# Mutating a minibinder against a tail fiber assembly protein

The target, a tail fiber assembly protein from Enterobacterales: MMKYTAVKKPVFADEQQKTINCYVKFEQFSDYVPFTATPEDTEAHSKAIYADCMAKKYGAVGAYVYDSTHDIALAATEKDRRLSRVTAITELWRTQLSLGMLSDADREKLTEWMFYAQALQAINIAENYADIRWPEEPKDVA

The starting binder, 63 residues long: MKTKEELYQEFIELFREALENDMSYNEVLEKIAELLKKYGYGDIPADAPSPRKALKILEEVQQ

Predicted starting complex, target first:
Amino acid sequence: MMKYTAVKKPVFADEQQKTINCYVKFEQFSDYVPFTATPEDTEAHSKAIYADCMAKKYGAVGAYVYDSTHDIALAATEKDRRLSRVTAITELWRTQLSLGMLSDADREKLTEWMFYAQALQAINIAENYADIRWPEEPKDVA
Amino acid sequence: MKTKEELYQEFIELFREALENDMSYNEVLEKIAELLKKYGYGDIPADAPSPRKALKILEEVQQ
Repeated sequence: MMKYTAVKKPVFADEQQKTINCYVKFEQFSDYVPFTATPEDTEAHSKAIYADCMAKKYGAVGAYVYDSTHDIALAATEKDRRLSRVTAITELWRTQLSLGMLSDADREKLTEWMFYAQALQAINIAENYADIRWPEEPKDVA
Repeated sequence: MKTKEELYQEFIELFREALENDMSYNEVLEKIAELLKKYGYGDIPADAPSPRKALKILEEVQQ
């Protein structure tokens, strides 16, 4: 069980007030470390910190503020993953096109993948990160 | 050569700056992930890094 002596900047981490983010001075560490306290944690110090914060031992607990940064990063990562897949699948076809060696059938497949890539690139992550409707990949890739 | 003590000190410095500069929780999580990757813990795949996970890893690194 970790002993602590102080808590700073408690703030609710969810709208339902079931979690509190804060900075805690645990005795084993040389300075404050970030911590997420919950009332139903298996660890006794987590429950104690939550109770202390709710009792306002360290001042008022700050209100929950939604921070879109993480959700934006997740959406951007998924968009990059999909675009990287387009690059990998079309690499040979793109080289064959540049050399004048691409068949009409493969040119049609490449075109379908380029439309998919254009749809991906058109997604505005900053405006739509909470409800992205990802386009479907072309069927029968090989 | 990167050591357990160097990782510990980098975390403490990060957390001090985060507290002083009022960094957002998500920014702190991203910085924790960067430090873990720098010290060879970067293959923590599906788990989002968290302050509790960082503390647990610091304790385990000392063993």

The site spans the target's strands around Y23 and P34, loops bearing K9, F29 and D31, and a helix bearing H70. All structures here are computed, and every gain, loss or tie is an estimate rather than a measurement. Each round mutates the template, meaning the best binder so far.

## Round 1: R16I and E59D

What follows from R16I in helix 1 and E59D in helix 3? The variant ranks lower. In the template, R16 forms a salt bridge with target D31, and E59 hydrogen-bonds to target Q28. Isoleucine has no charge and aspartate has less reach, so either link may suffer, but the variant cannot be placed reliably enough to tell.

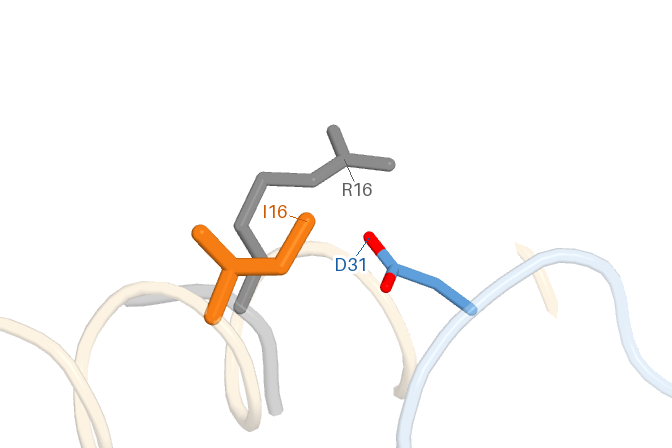
R16I near target D31, overlaid on the template's pose, with the old side chain gray, the new one orange and target residues blue. These views use one predicted model apiece and draw its polar contacts as dashes; the discussion ignores those that don't recur across predictions.

## Round 2: R16K, V28F and P51L

How do R16K, V28F and P51L, one per helix, fare together? Predicted affinity decreases sharply, and no dependable pose emerges. Lysine keeps the charge that pairs with target D31. Binder V28 grazes target Y23 and P34, and binder P51 rests on that same proline, so larger replacements may crowd it.

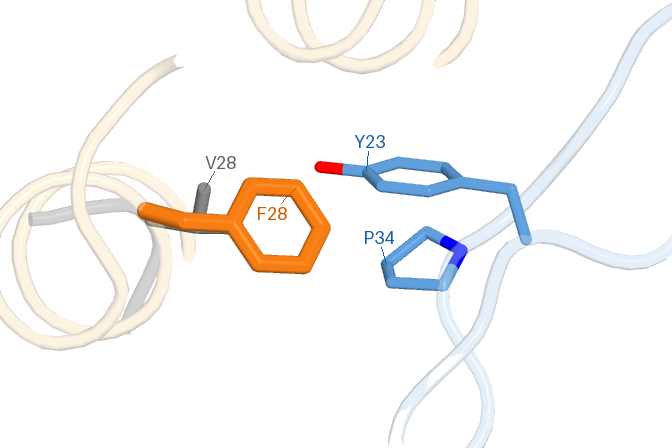
V28F beside target Y23 and P34, overlaid on the template's pose.

## Round 3: I12Y, F15H and L55Y

What do the polar rings of I12Y, F15H and L55Y bring? The design ranks far lower, with an uncertain pose. Binder I12 is peripheral, but F15 covers target V33 and P34, and L55 meets target F29, V33 and F35. This greasy surface may accommodate the new rings poorly.

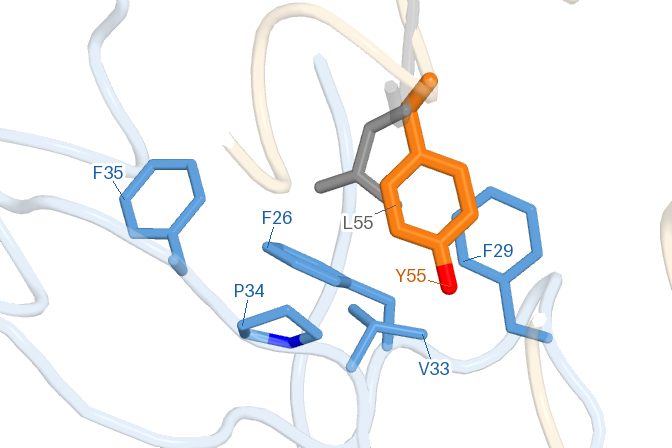
L55Y among target F26, F29, V33, P34 and F35, overlaid on the template's pose.

## Round 4: L19A, L55A and L58V

What happens when L19A, L55A and L58V shorten the binder's leucines? Predicted affinity decreases steeply. In the template, L19 of helix 1 lies against target K8, K9, Y23 and Y32, while L55 and L58 of helix 3 share target F29. Smaller side chains probably bury less nonpolar surface, though the new arrangement is unresolved.

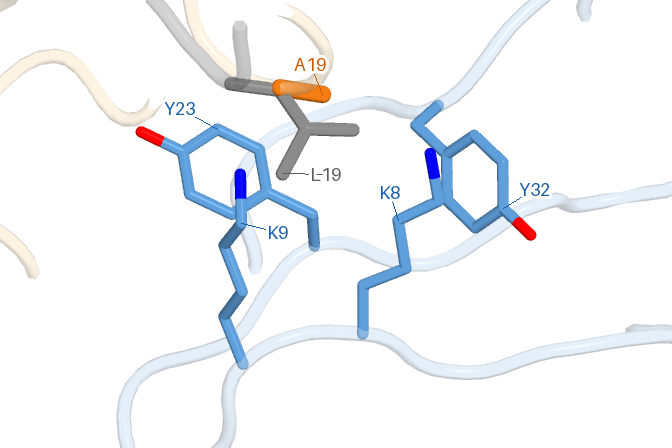
L19A with target K8, K9, Y23 and Y32.

## Round 5: S24K, N26R and R52Q

Where do S24K, N26R and R52Q leave the design? It ranks much lower and has no trustworthy pose. Binder S24 skims target D67, and N26 touches target H70. Binder R52 forms a salt bridge with target D41 and hydrogen-bonds to target S46 and the T36 backbone. Neutral glutamine cannot reproduce that network, one plausible cause.

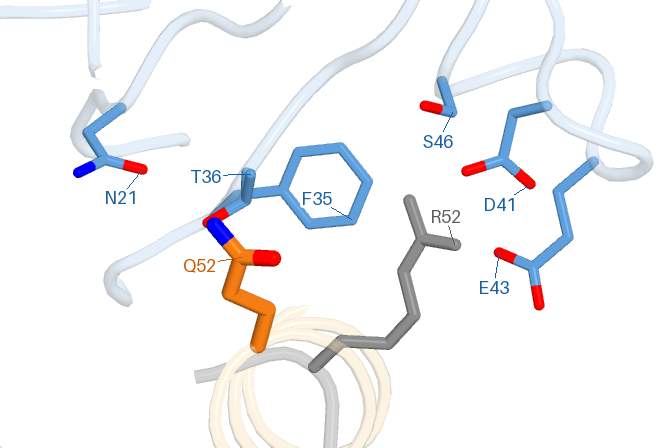
R52Q near target T36, D41 and S46, overlaid on the template's pose.

## Round 6: I12L, L19V and N26K

What comes of I12L and L19V in helix 1, with N26K in helix 2? Predicted affinity decreases. Binder L12 stays marginal, while V19 keeps its backbone hydrogen bond to target K9 and packing on Y23 but loses packing on K8, K9 and Y32. Binder K26 trades target H70 for a salt bridge with D67, and binder Y8 loses its hydrogen bonds to target S30. The new charge pair apparently fails to offset the losses.

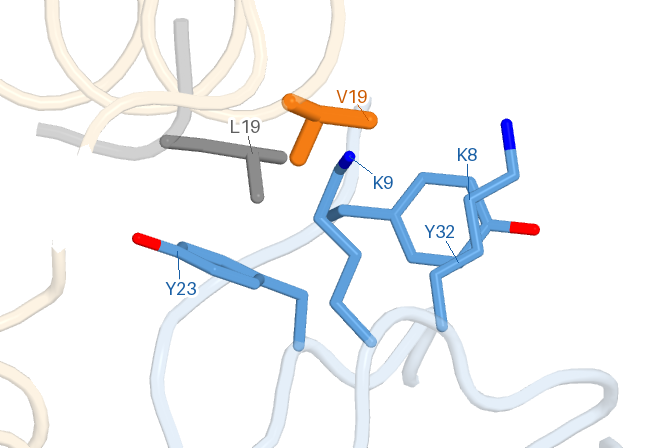
L19V with target K8, K9, Y23 and Y32.

## Round 7: Y8F and A18I

How does helix 1 respond to Y8F and A18I? The variant ranks far lower, and its placement is unclear. In the template, Y8 leans on target F29 and hydrogen-bonds to S30, while binder A18 just reaches target Y23. Phenylalanine lacks the hydroxyl, and β-branched isoleucine suits helices less than alanine does, but their effects cannot be separated.

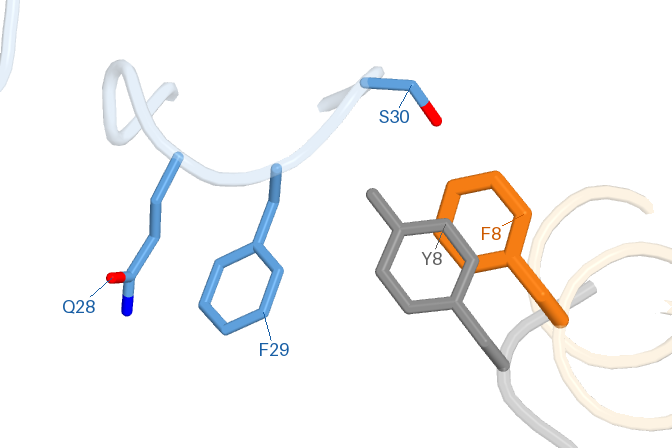
Y8F near target Q28, F29 and S30, overlaid on the template's pose.

## Round 8: F15L, R52K and E59R

What is the effect of F15L, R52K and E59R? Predicted affinity decreases greatly, leaving no credible pose. Leucine removes the ring covering target V33 and P34, and E59R reverses the charge beside target Q28. Lysine stays positive but may lack the hydrogen-bonding span that arginine offers target T36, D41 and S46.

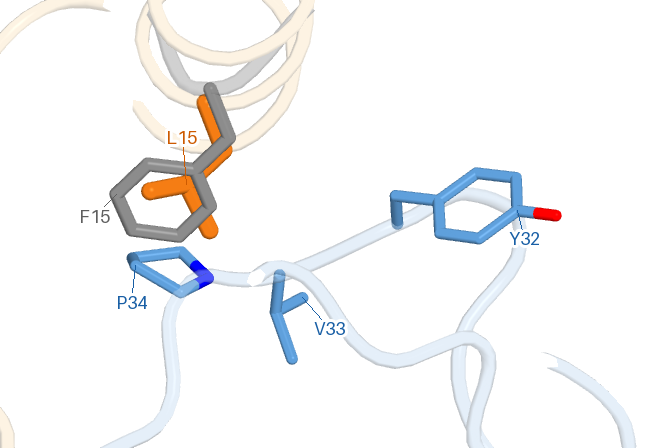
F15L near target Y32, V33 and P34, overlaid on the template's pose.

## Round 9: A18F and V28L

What does the added bulk of A18F and V28L do? The design ranks much lower. Both original side chains lightly touch target Y23, from helices 1 and 2. Enlarging them together could cause crowding, although no reliable pose confirms it.

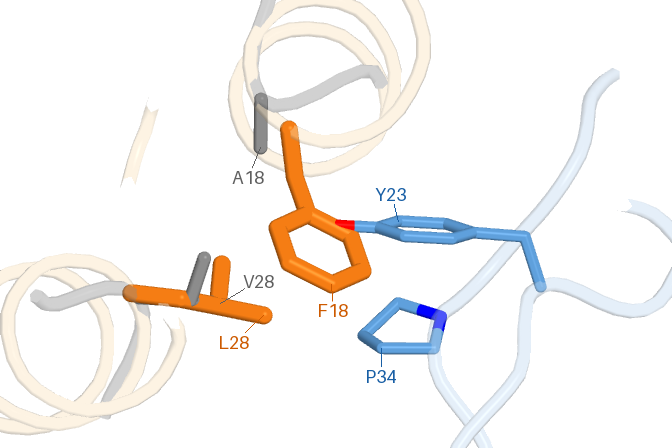
A18F and V28L near target Y23 and P34, overlaid on the template's pose.

## Round 10: Y8E and F15Y

How do Y8E and F15Y play out in helix 1? Predicted affinity decreases heavily, and the pose becomes uncertain. Glutamate replaces the ring beside target F29 with a charge, while tyrosine keeps a ring available for target V33 and P34. The first is the larger chemical change, but neither is tested alone.

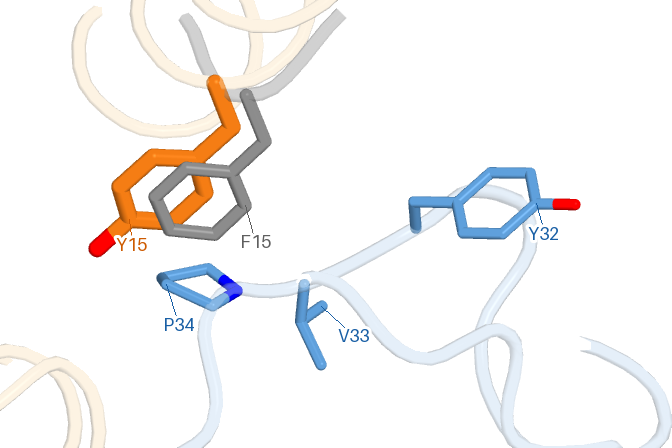
F15Y with target Y32, V33 and P34.

## Round 11: A18H and N26Q

What results from A18H and N26Q? This pair ranks far lower, without a settled pose. Histidine introduces a polar ring near target Y23, and glutamine lengthens the amide beside target H70. The template's contacts offer no clear explanation for so large a drop.

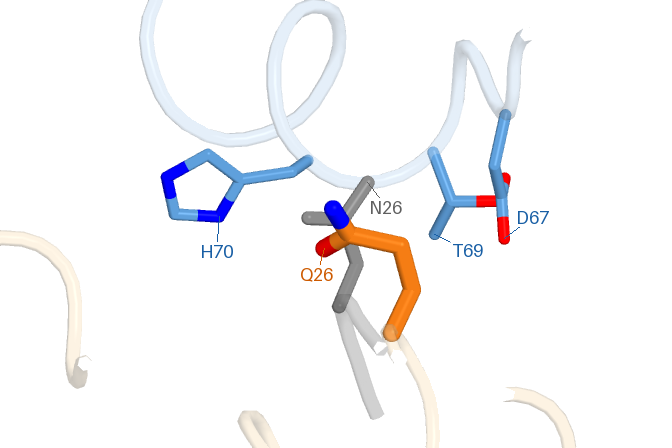
N26Q with target D67, T69 and H70.

## Round 12: Y25F and P51E

What changes with Y25F in helix 2 and P51E in helix 3? Predicted affinity increases greatly, and this variant becomes the template. Binder F25 gives up tyrosine's hydrogen bond to target T36, but its packing spreads from target N21 to C22, Y23 and P34. Binder E51 retains proline's contact with target P34, adds F35 and hydrogen-bonds to the T36 backbone.

The pair may work by exchanging hydrogen-bond partners for target T36 while letting the ring settle closer. Elsewhere, binder N26 and E30 gain hydrogen bonds to target D67 and H70, respectively. Binder Y8 leaves target F29 and S30, so those contacts appear dispensable.

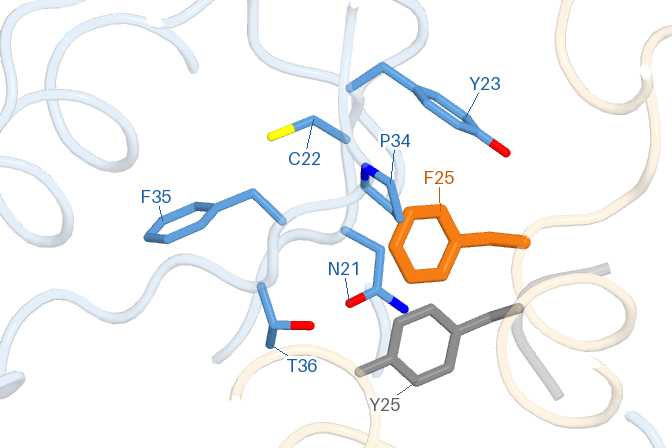
Y25F with target N21, C22, Y23, P34, F35 and T36.

## Round 13: V28P, I32F and Q62Y

How does the new template take V28P, I32F and Q62Y? The variant ranks lower. Binder positions 28 and 32 lose their light touch on target P34, and Y62 loses glutamine's packing on target F29. Binder Y8 regains its contacts, but N26 and E30 stop packing against the target's H70 helix. Proline may distort helix 2.

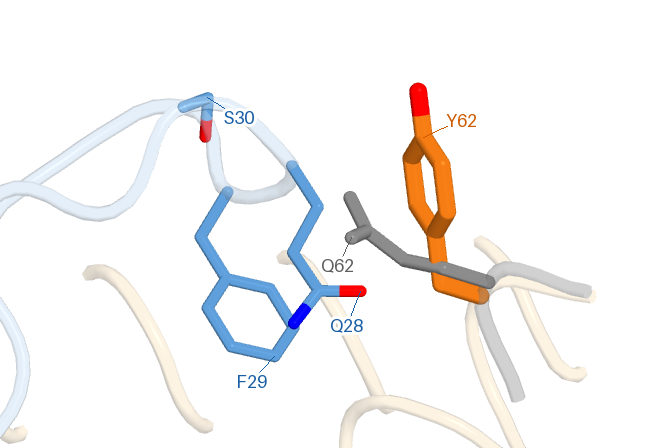
Q62Y with target Q28, F29 and S30.

## Round 14: F15Y, E30I and E59M

What do F15Y, E30I and E59M yield? The design ranks higher and becomes the template. Binder Y15 still covers target V33 and P34, so tyrosine is tolerated in this setting, despite round 10. Binder I30 loses glutamate's hydrogen bond to target H70 but packs against T69, H70 and A73. Binder M59 keeps target F29 and adds M2, while L55 shifts from target V33 toward F26 and F29. Replacing acids with nonpolar side chains plausibly suits both patches.

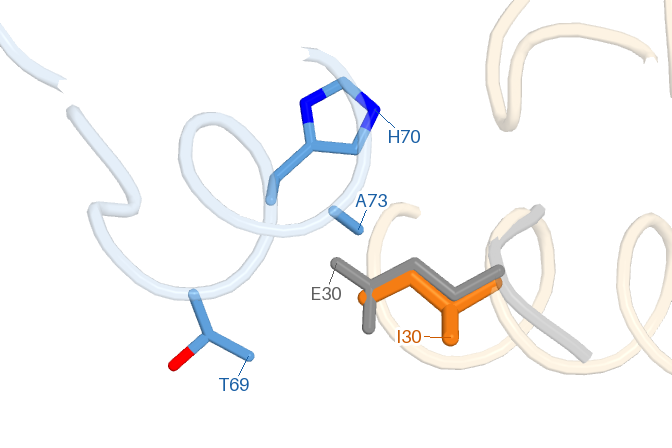
E30I with target T69, H70 and A73.

## Round 15: N26R and M59E

What happens when N26R accompanies the reversion M59E? Predicted affinity decreases. Binder R26 still touches target D67 but loses asparagine's hydrogen bond to it and the contact with target H70. Binder E59 loses target M2 and only brushes F29, and I30 leaves target A73. This is consistent with a preference for a short amide at 26 and a nonpolar chain at 59.

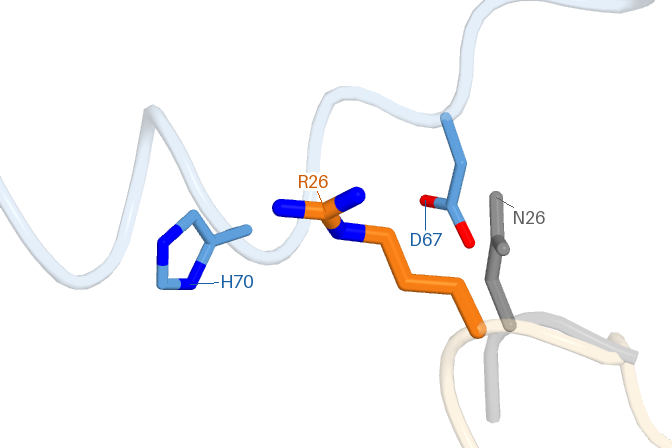
N26R with target D67 and H70.

## Round 16: A18M, D22N and A48I

Where do A18M, D22N and A48I lead? Predicted affinity is essentially unchanged, so the template stays. Binder M18 reaches target Y23, Y32, V33 and P34, showing that a flexible, larger side chain can fit there. Binder N22 turns the salt bridge with target K9 into a hydrogen bond, I48 touches target T36 as alanine did, and L55 loses target F26. Gains and losses may cancel.

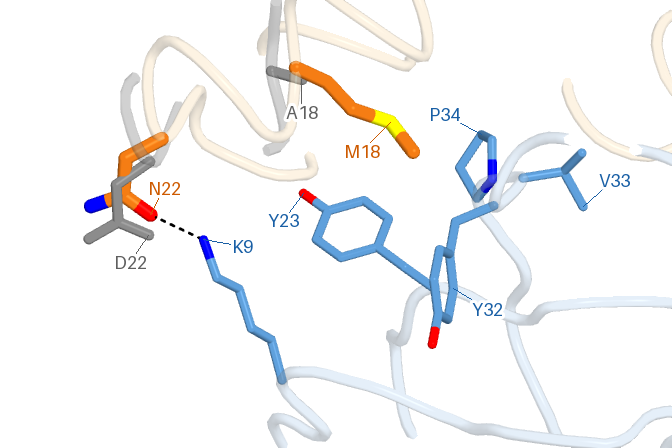
A18M and D22N with target K9, Y23, Y32, V33 and P34.

## Round 17: F25W and D43N

How do F25W in helix 2 and D43N in a loop compare with the template? They rank far lower. Binder W25 keeps phenylalanine's partners and adds target F35 and a hydrogen bond to target N21. Binder N43 removes a like-charge pairing with target D80. Both changes look favorable, so the contacts do not explain the result.

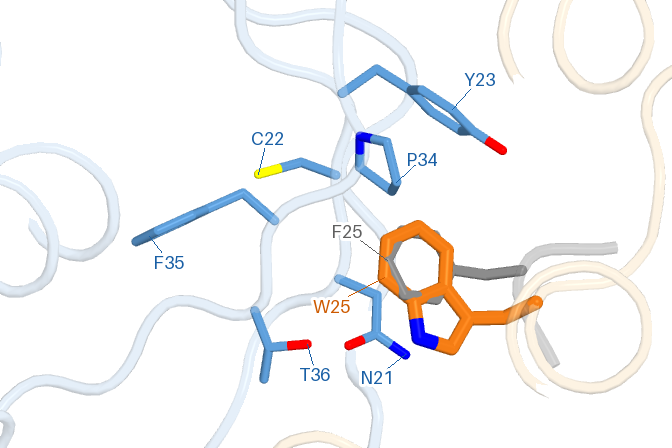
F25W with target N21, C22, Y23, P34, F35 and T36.

## Round 18: V28I, P45E and A46M

What do V28I and the loop mutations P45E and A46M produce? Predicted affinity decreases. Binder I28 presses closer to target P34, but E51 loses that contact, F25 loses target Y23, and I30 loses target A73. The loop gives up P45's faint contact with target L74 and T77, and A46's backbone hydrogen bond to target H70. The added bulk may displace neighbors.

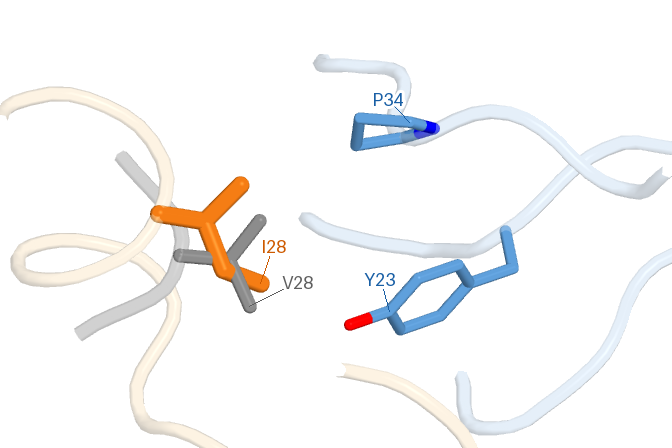
V28I with target Y23 and P34.

## The final design

The best design comes from round 14 and carries F15Y, Y25F, E30I, P51E and E59M. It ranks far higher than the start, with a confidently predicted interface.

Its sequence: MKTKEELYQEFIELYREALENDMSFNEVLIKIAELLKKYGYGDIPADAPSERKALKILMEVQQ

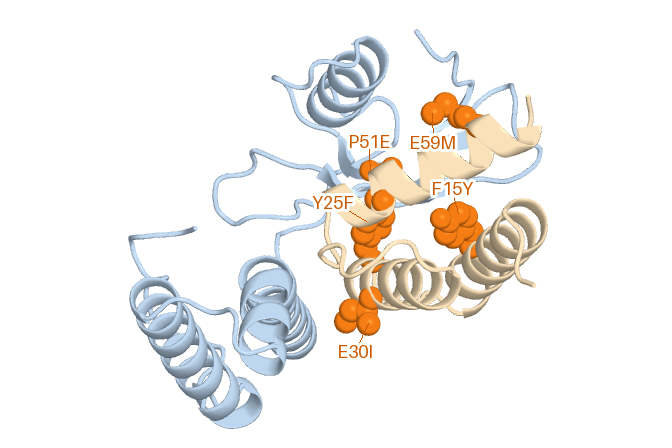
The final complex, with the target pale blue, the binder pale orange and side chains that differ from the start as orange spheres.

## What this target wants

The predictions favor nonpolar coverage of the target's strands: phenylalanine at binder position 25 against Y23 and P34, tyrosine or phenylalanine at 15 over V33 and P34, and leucine at 19 against Y23 and Y32. Binder L55, L58 and M59 surround target F29, while I30 suits the target's H70 helix.

The favored polar links join binder R16 to target D31, D22 to target K9, N26 to target D67, E51 to the target's T36 backbone, and R52 to target T36, D41 and S46.

Variants that shorten the interface leucines, replace R52, N26 or V28, or put tryptophan at 25 all rank lower. These are provisional things to avoid, since every mutation is tested in combination, and extra contacts alone do not guarantee higher predicted affinity.